Researcher: The target is a uracil-DNA glycosylase-like domain-containing protein from Alphaproteobacteria: MVTLSQTVIAFRSRIEDEAVFLDTCEGGNPGTPSNRSIWLLGIEPGWSLADEAADDEIDAEREAKLTAYAVELQLEWPFNRNAFKLLSTLNGGVPEDYREFALAARPFERGSTGYFKANLFPEPCNNVGEWDDVSATKTGFTTKDAYRSWMRKNRFRIMTKWIERCRPRLVIGTGLTHLDDFLAITGTTEKPPAHIVTVNGHAKRLHVATCGTVPVAVIPHLSGGSHGLNSNEAIALAVAHIRTELGL

The starting nanobody, numbered sequentially along its chain, is: QVQLQESGGGLVQAGGSLRLSCAASGRISSDLAFGWFRQAPGKEREFVAAVTGKTGNTYYADSVKGRFTISRDNAKNTVFLQMNSLKPEDTAVYYCAGFDPSGSSSSGGYIHYWGKGTQVTVSS

Modeller: All structures here are computer models, and every binding effect is predicted by scoring them, not measured.

Researcher: What does H112R do in the binder's CDR3?

Modeller: That candidate is predicted to bind far more weakly. His112 hydrogen-bonds to target Arg106, whereas the arginine version has no reliable pose. Placing one positive charge beside another is a plausible cause. The starting design remains the template.

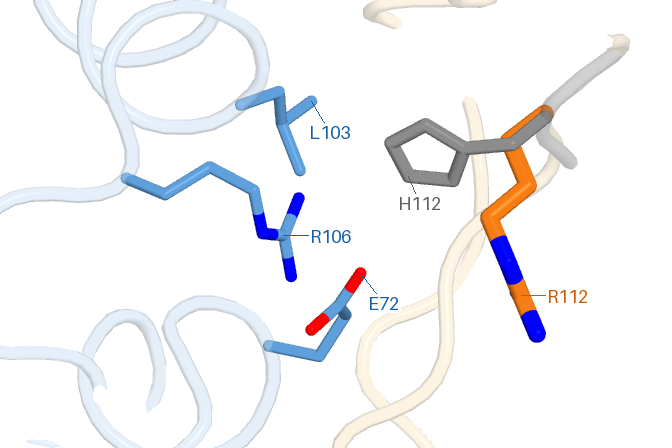
H112R overlaid on the template's pose near target Glu72, Leu103 and Arg106, with the old side chain gray, the new one orange and target residues blue. Here and below, any dashes link polar atoms that lie close in one sampled model; the text goes by what most predictions agree on, which may be fewer bonds.

Researcher: And T52Q with Y59K, both in CDR2?

Modeller: The pair ranks far worse and cannot be placed with confidence. Thr52 rests against target Asp97 and Glu100. Tyr59 lies against target Ser88, Asn91, Gly93, Asp97 and Phe101, and hydrogen-bonds to Asp97 and the Val94 backbone. Lysine probably cannot replace that broad ring, though either edit could be responsible.

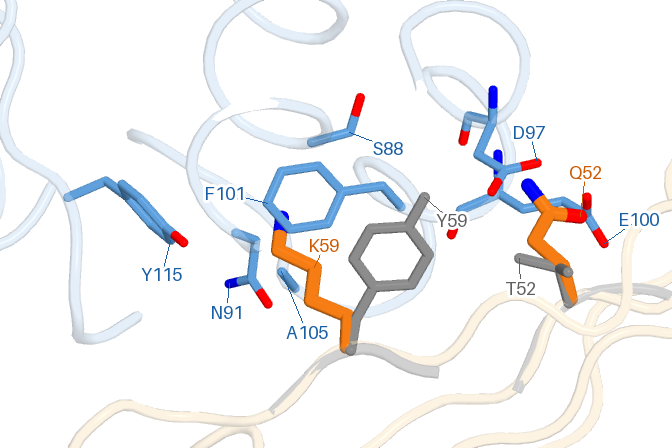
T52Q and Y59K overlaid on the template's pose, with target Asn91, Asp97, Glu100 and Phe101.

Researcher: What about G108L in CDR3?

Modeller: Predicted affinity decreases sharply, and no dependable pose emerges. Gly108 only grazes the target's Glu61 and Lys65, so lost contacts explain little. The loop may need glycine's flexibility or small size.

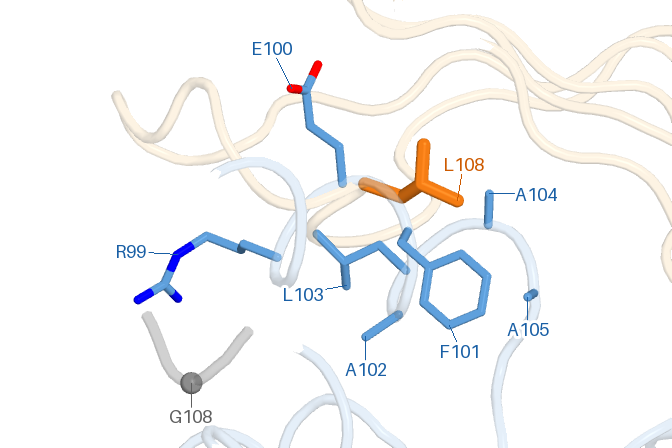
G108L overlaid on the template's pose, with target residues Arg99 through Ala105.

Researcher: Suppose A33Q in CDR1 comes with N57Q in CDR2.

Modeller: That is far inferior by the score, with an uncertain pose. In the template, Ala33 sits against target Glu100 and Asn57 hydrogen-bonds to target Asp97. Both edits lengthen a side chain, which could crowd the first contact or misalign the second.

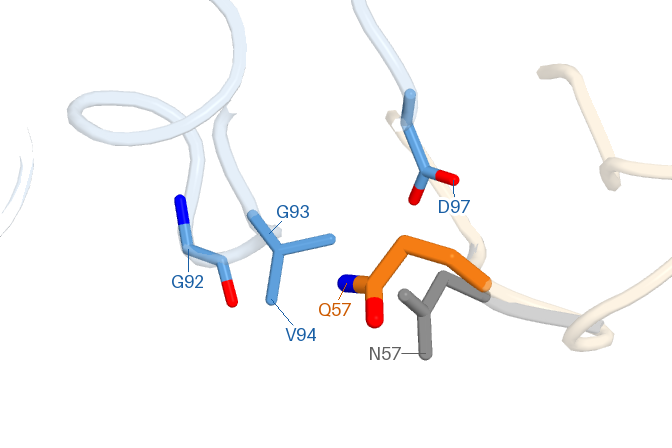
N57Q overlaid on the template's pose, with target Gly92, Gly93, Val94 and Asp97.

Researcher: How does P101V in CDR3 fare?

Modeller: It is predicted to bind far more tightly and becomes the template. Pro101 contacts target Arg99 and Glu100, with a backbone hydrogen bond to Arg99, while valine keeps only the Glu100 contact. Elsewhere, binder Tyr59 loses its bond to the target's Val94 backbone, binder Tyr60 and Lys65 lose theirs to target Asn91, and that lysine approaches the like-charged target Arg169. These contacts do not explain the gain. Perhaps removing proline's ring lets the loop settle more comfortably.

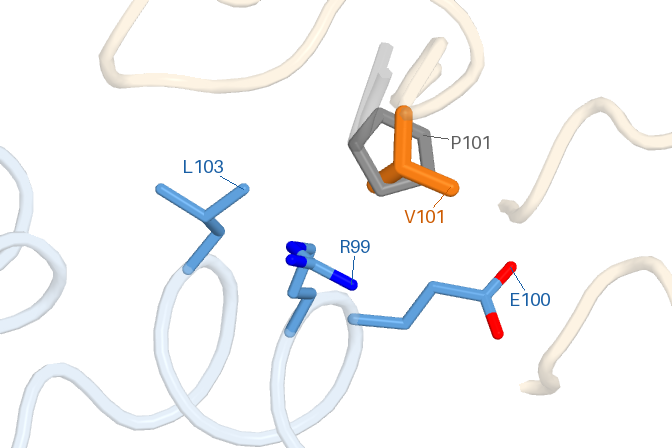
P101V with target Arg99, Glu100 and Leu103.

Researcher: With Val101 in place, what does T52I do?

Modeller: The candidate ranks far worse, and its placement is unreliable. Thr52 lies against two target carboxylates, Asp97 and Glu100. Isoleucine keeps the branching but trades the hydroxyl for hydrocarbon bulk, which probably suits this acidic patch poorly.

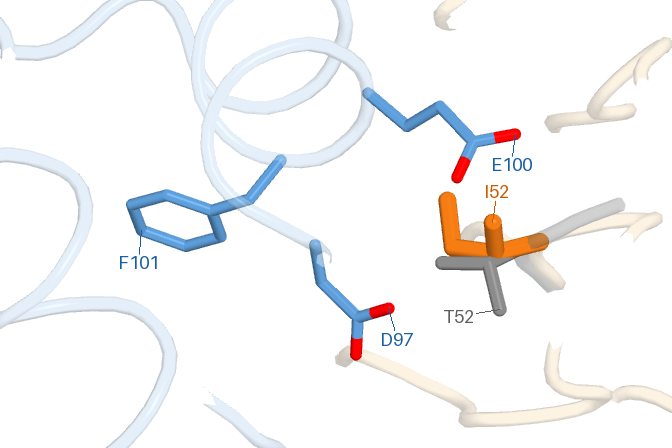
T52I overlaid on the template's pose, with target Asp97, Glu100 and Phe101.

Researcher: And A33S together with G109P in CDR3?

Modeller: Predicted binding is far worse, with no trustworthy pose. Serine adds a hydroxyl where Ala33 meets target Glu100, and proline stiffens the loop at Gly109, which has no consistent target contact. This pair cannot separate the two effects.

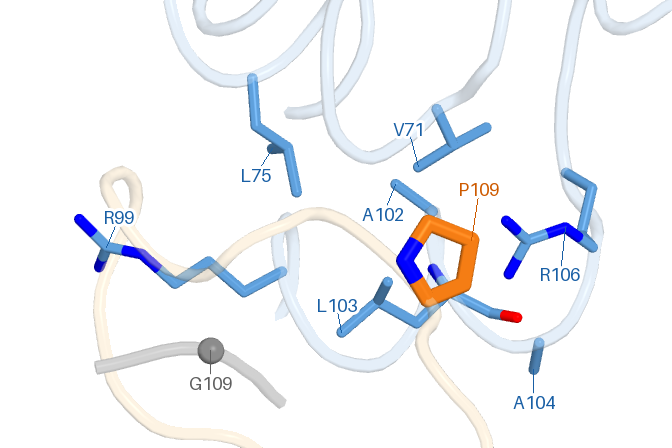
G109P overlaid on the template's pose, with target Arg99, Leu103, Ala104 and Arg106.

Researcher: What does H112R do on the Val101 template?

Modeller: Predicted affinity again decreases steeply, and the pose is unresolved. His112 now only brushes target Leu103 and Arg106, so there is no steady hydrogen bond to lose. That points toward arginine itself, through its charge or shape.

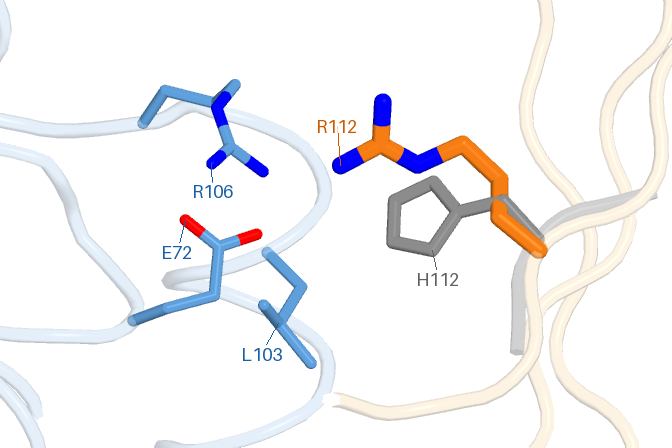
H112R overlaid on the Val101 template's pose, with target Glu72, Leu103 and Arg106.

Researcher: What about G109P by itself?

Modeller: It is far inferior by the score. Neither glycine nor proline makes a lasting target contact here, yet the binder shifts position. Its Lys65 is no longer close to target Arg169, but that apparent relief does not rescue it. I infer that Gly109 matters through loop shape, since glycine allows backbone angles that proline forbids.

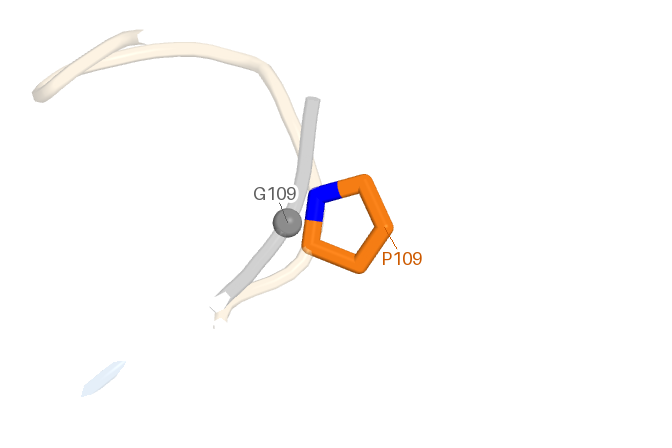
G109P, with no target residue near enough to be drawn.

Researcher: How about T52N with S105F in CDR3?

Modeller: The candidate is predicted to bind much more weakly and has no settled pose. Asparagine stays polar but changes the shape that Thr52 presents to target Asp97 and Glu100. Ser105 has no regular partner on the target, and phenylalanine adds a large hydrophobic ring there. Either edit might disturb the fit.

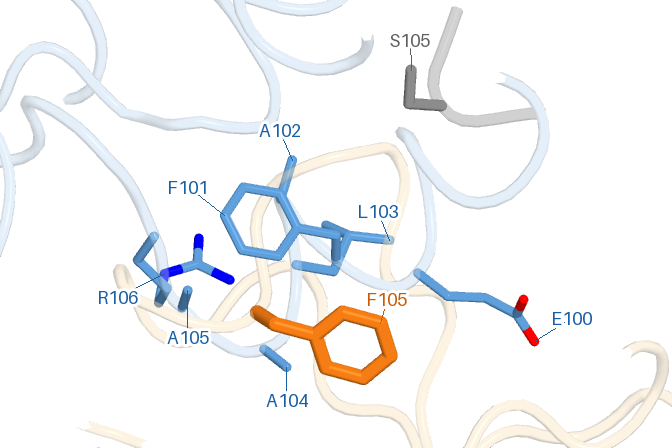
S105F overlaid on the template's pose, with target residues Glu100 through Arg106.

Researcher: And A33S combined with T52I?

Modeller: Together they rank far worse. The binder moves, and neither new residue keeps a stable contact where Ala33 met target Glu100 and Thr52 met Asp97 and Glu100. Binder Gly53 loses its backbone hydrogen bond to Glu100, and binder Lys65 leaves target Arg169. T52I is already damaging alone, so serine's share is unknown.

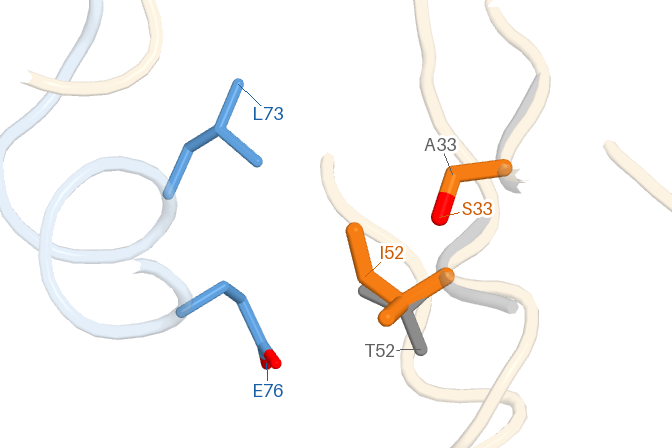
T52I and A33S with the old binder overlaid on the new pose, near target Leu73 and Glu76.

Researcher: What happens with Y110T and H112W, both in CDR3?

Modeller: Predicted affinity increases, and this candidate becomes the template. Thr110 keeps the contact Tyr110 made with target Leu103, while Trp112 presses against that leucine, which histidine only skimmed. Binder Val101 also reaches Leu103, and binder Phe99 trades it for target Glu100. A broad indole ring suits a hydrophobic leucine, and the smaller threonine may make room, but this comparison cannot divide the credit.

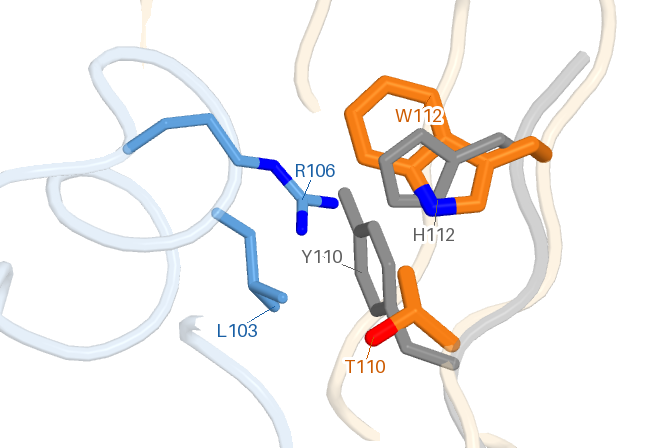
Y110T and H112W with target Leu103 and Arg106.

Researcher: Then what does W112M do?

Modeller: It is predicted to bind far worse. Methionine makes only glancing contact with target Leu103 and Arg106, and binder Val101 loses Leu103 too. Binder Phe99 regains that leucine and framework Glu44 meets target Gly111, without making up the loss. Tryptophan therefore matters in this template, probably because a wide, rigid ring covers Leu103 better than a flexible chain does.

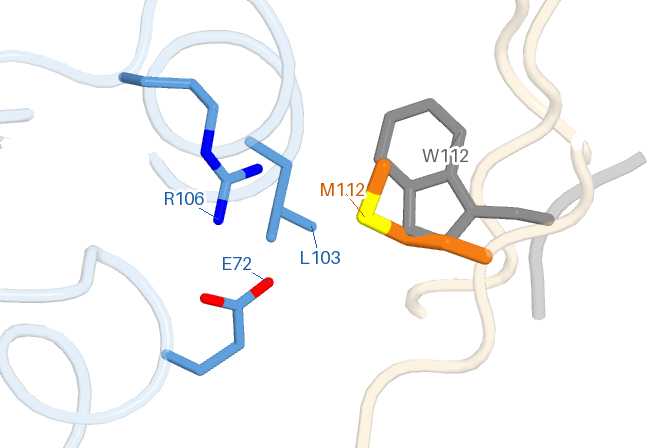
W112M with target Glu72, Leu103 and Arg106.

Researcher: Keeping Trp112, what about A33K?

Modeller: That ranks far worse, with no convincing pose. Lysine could in principle pair with target Glu100, but even the short Ala33 already touches that residue. There is probably too little room for a long side chain, whatever its charge.

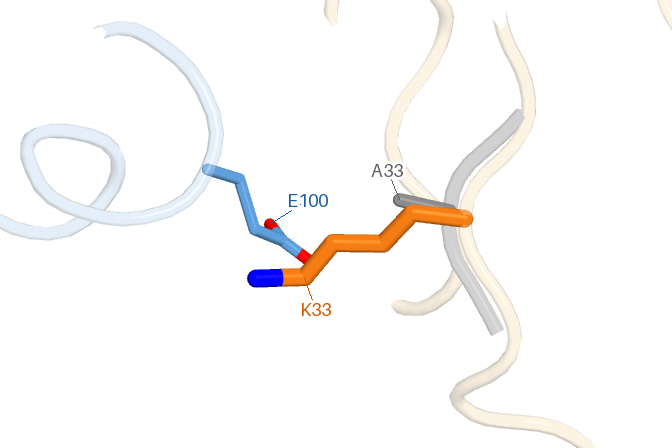
A33K overlaid on the template's pose, with target Glu100.

Researcher: And T55S in CDR2 with V101P?

Modeller: The pair is much inferior by the score, and its pose is in doubt. Thr55 both touches and hydrogen-bonds to target Asp97, and serine keeps the hydroxyl but drops the methyl. Val101 now contacts target Arg99, Glu100 and Leu103. The earlier result at this position makes the return to proline a likely contributor, though T55S may add to it.

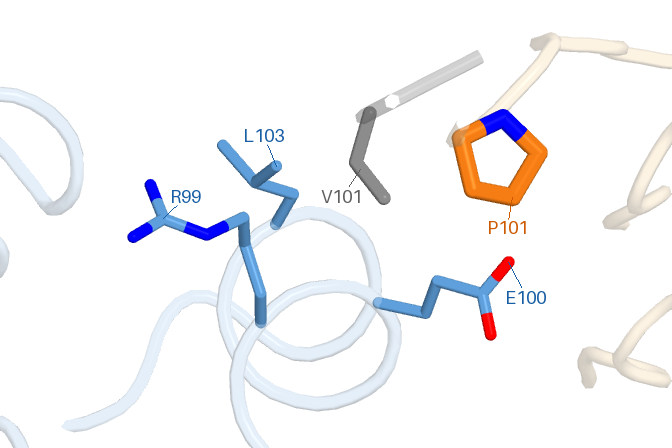
V101P overlaid on the template's pose, with target Arg99, Glu100 and Leu103.

Researcher: How does A33L fare with G53K in CDR2?

Modeller: Predicted affinity decreases greatly, and no pose stands out. Ala33 and Gly53 both meet target Glu100, the glycine through a backbone hydrogen bond. Larger side chains at either position could push that glutamate out of reach.

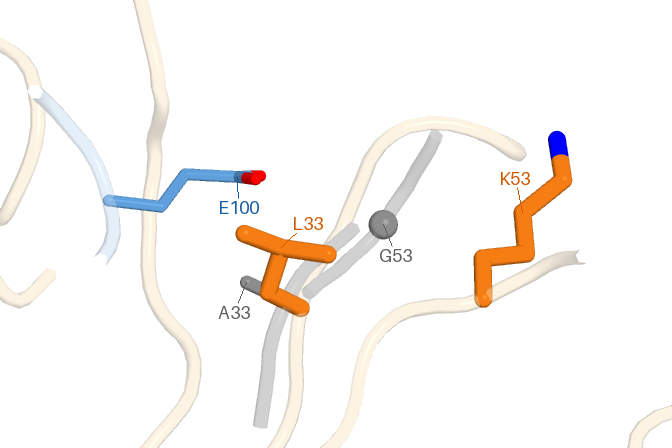
A33L and G53K overlaid on the template's pose, with target Glu100.

Researcher: What about K54L and N57Y in CDR2?

Modeller: That candidate is predicted to bind far more weakly, without a credible pose. Lys54 scarcely reaches target Glu100, though leucine removes a positive charge near it. Tyrosine replaces the compact amide with which Asn57 hydrogen-bonds to target Asp97, and may be too long to do the same. Neither edit is isolated, and the template stays.

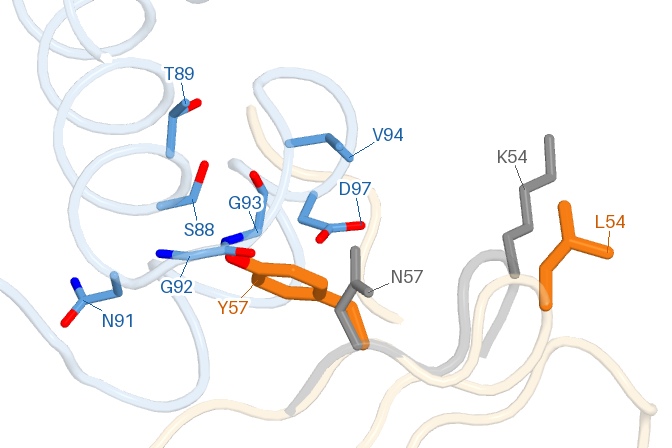
K54L and N57Y overlaid on the template's pose, with target Ser88, Asn91, Val94 and Asp97.

Researcher: Which design comes out best overall?

Modeller: The one carrying P101V, Y110T and H112W. It ranks far better than the start, and its interface is predicted with confidence: QVQLQESGGGLVQAGGSLRLSCAASGRISSDLAFGWFRQAPGKEREFVAAVTGKTGNTYYADSVKGRFTISRDNAKNTVFLQMNSLKPEDTAVYYCAGFDVSGSSSSGGTIWYWGKGTQVTVSS

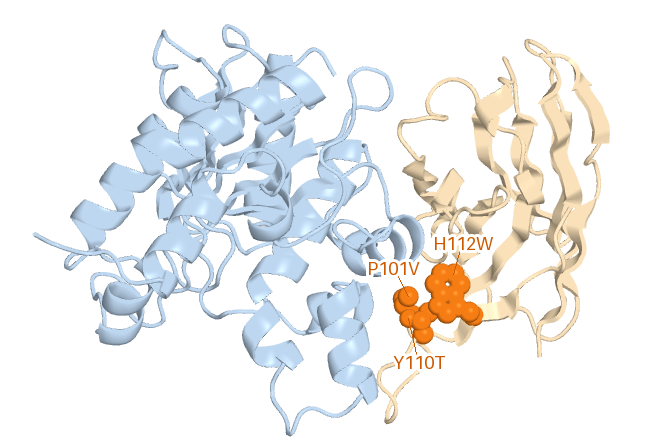
The final complex, with the target pale blue, the binder pale orange and the side chains that differ from the start as orange spheres.

Researcher: So what does this target want from a binder?

Modeller: The predictions favor compact residues around the target's acidic Asp97 and Glu100. Binder Thr55, Asn57 and Tyr59 hydrogen-bond to Asp97, with the tyrosine ring also covering target Ser88, Asn91, Gly93 and Phe101. Binder Ala33, Thr52 and the Gly53 backbone fit against Glu100.

Next door, they favor nonpolar packing: binder Val101 and Trp112, accompanied by Thr110, on target Leu103, and binder Phe37, Phe47 and Phe99 on target Ala104. Binder Asp62 adds a salt bridge to target Arg169. No candidate edits those phenylalanines or Asp62, so their roles rest on modelled contacts alone.

In the binder, the predictions argue against lysine at 33, isoleucine at 52, proline at 101, and arginine or methionine at 112. Other bulky replacements around the acidic patch also rank poorly, though only in pairs. They favor keeping Gly108 and Gly109, which hardly touch the target but probably let CDR3 take the shape it needs.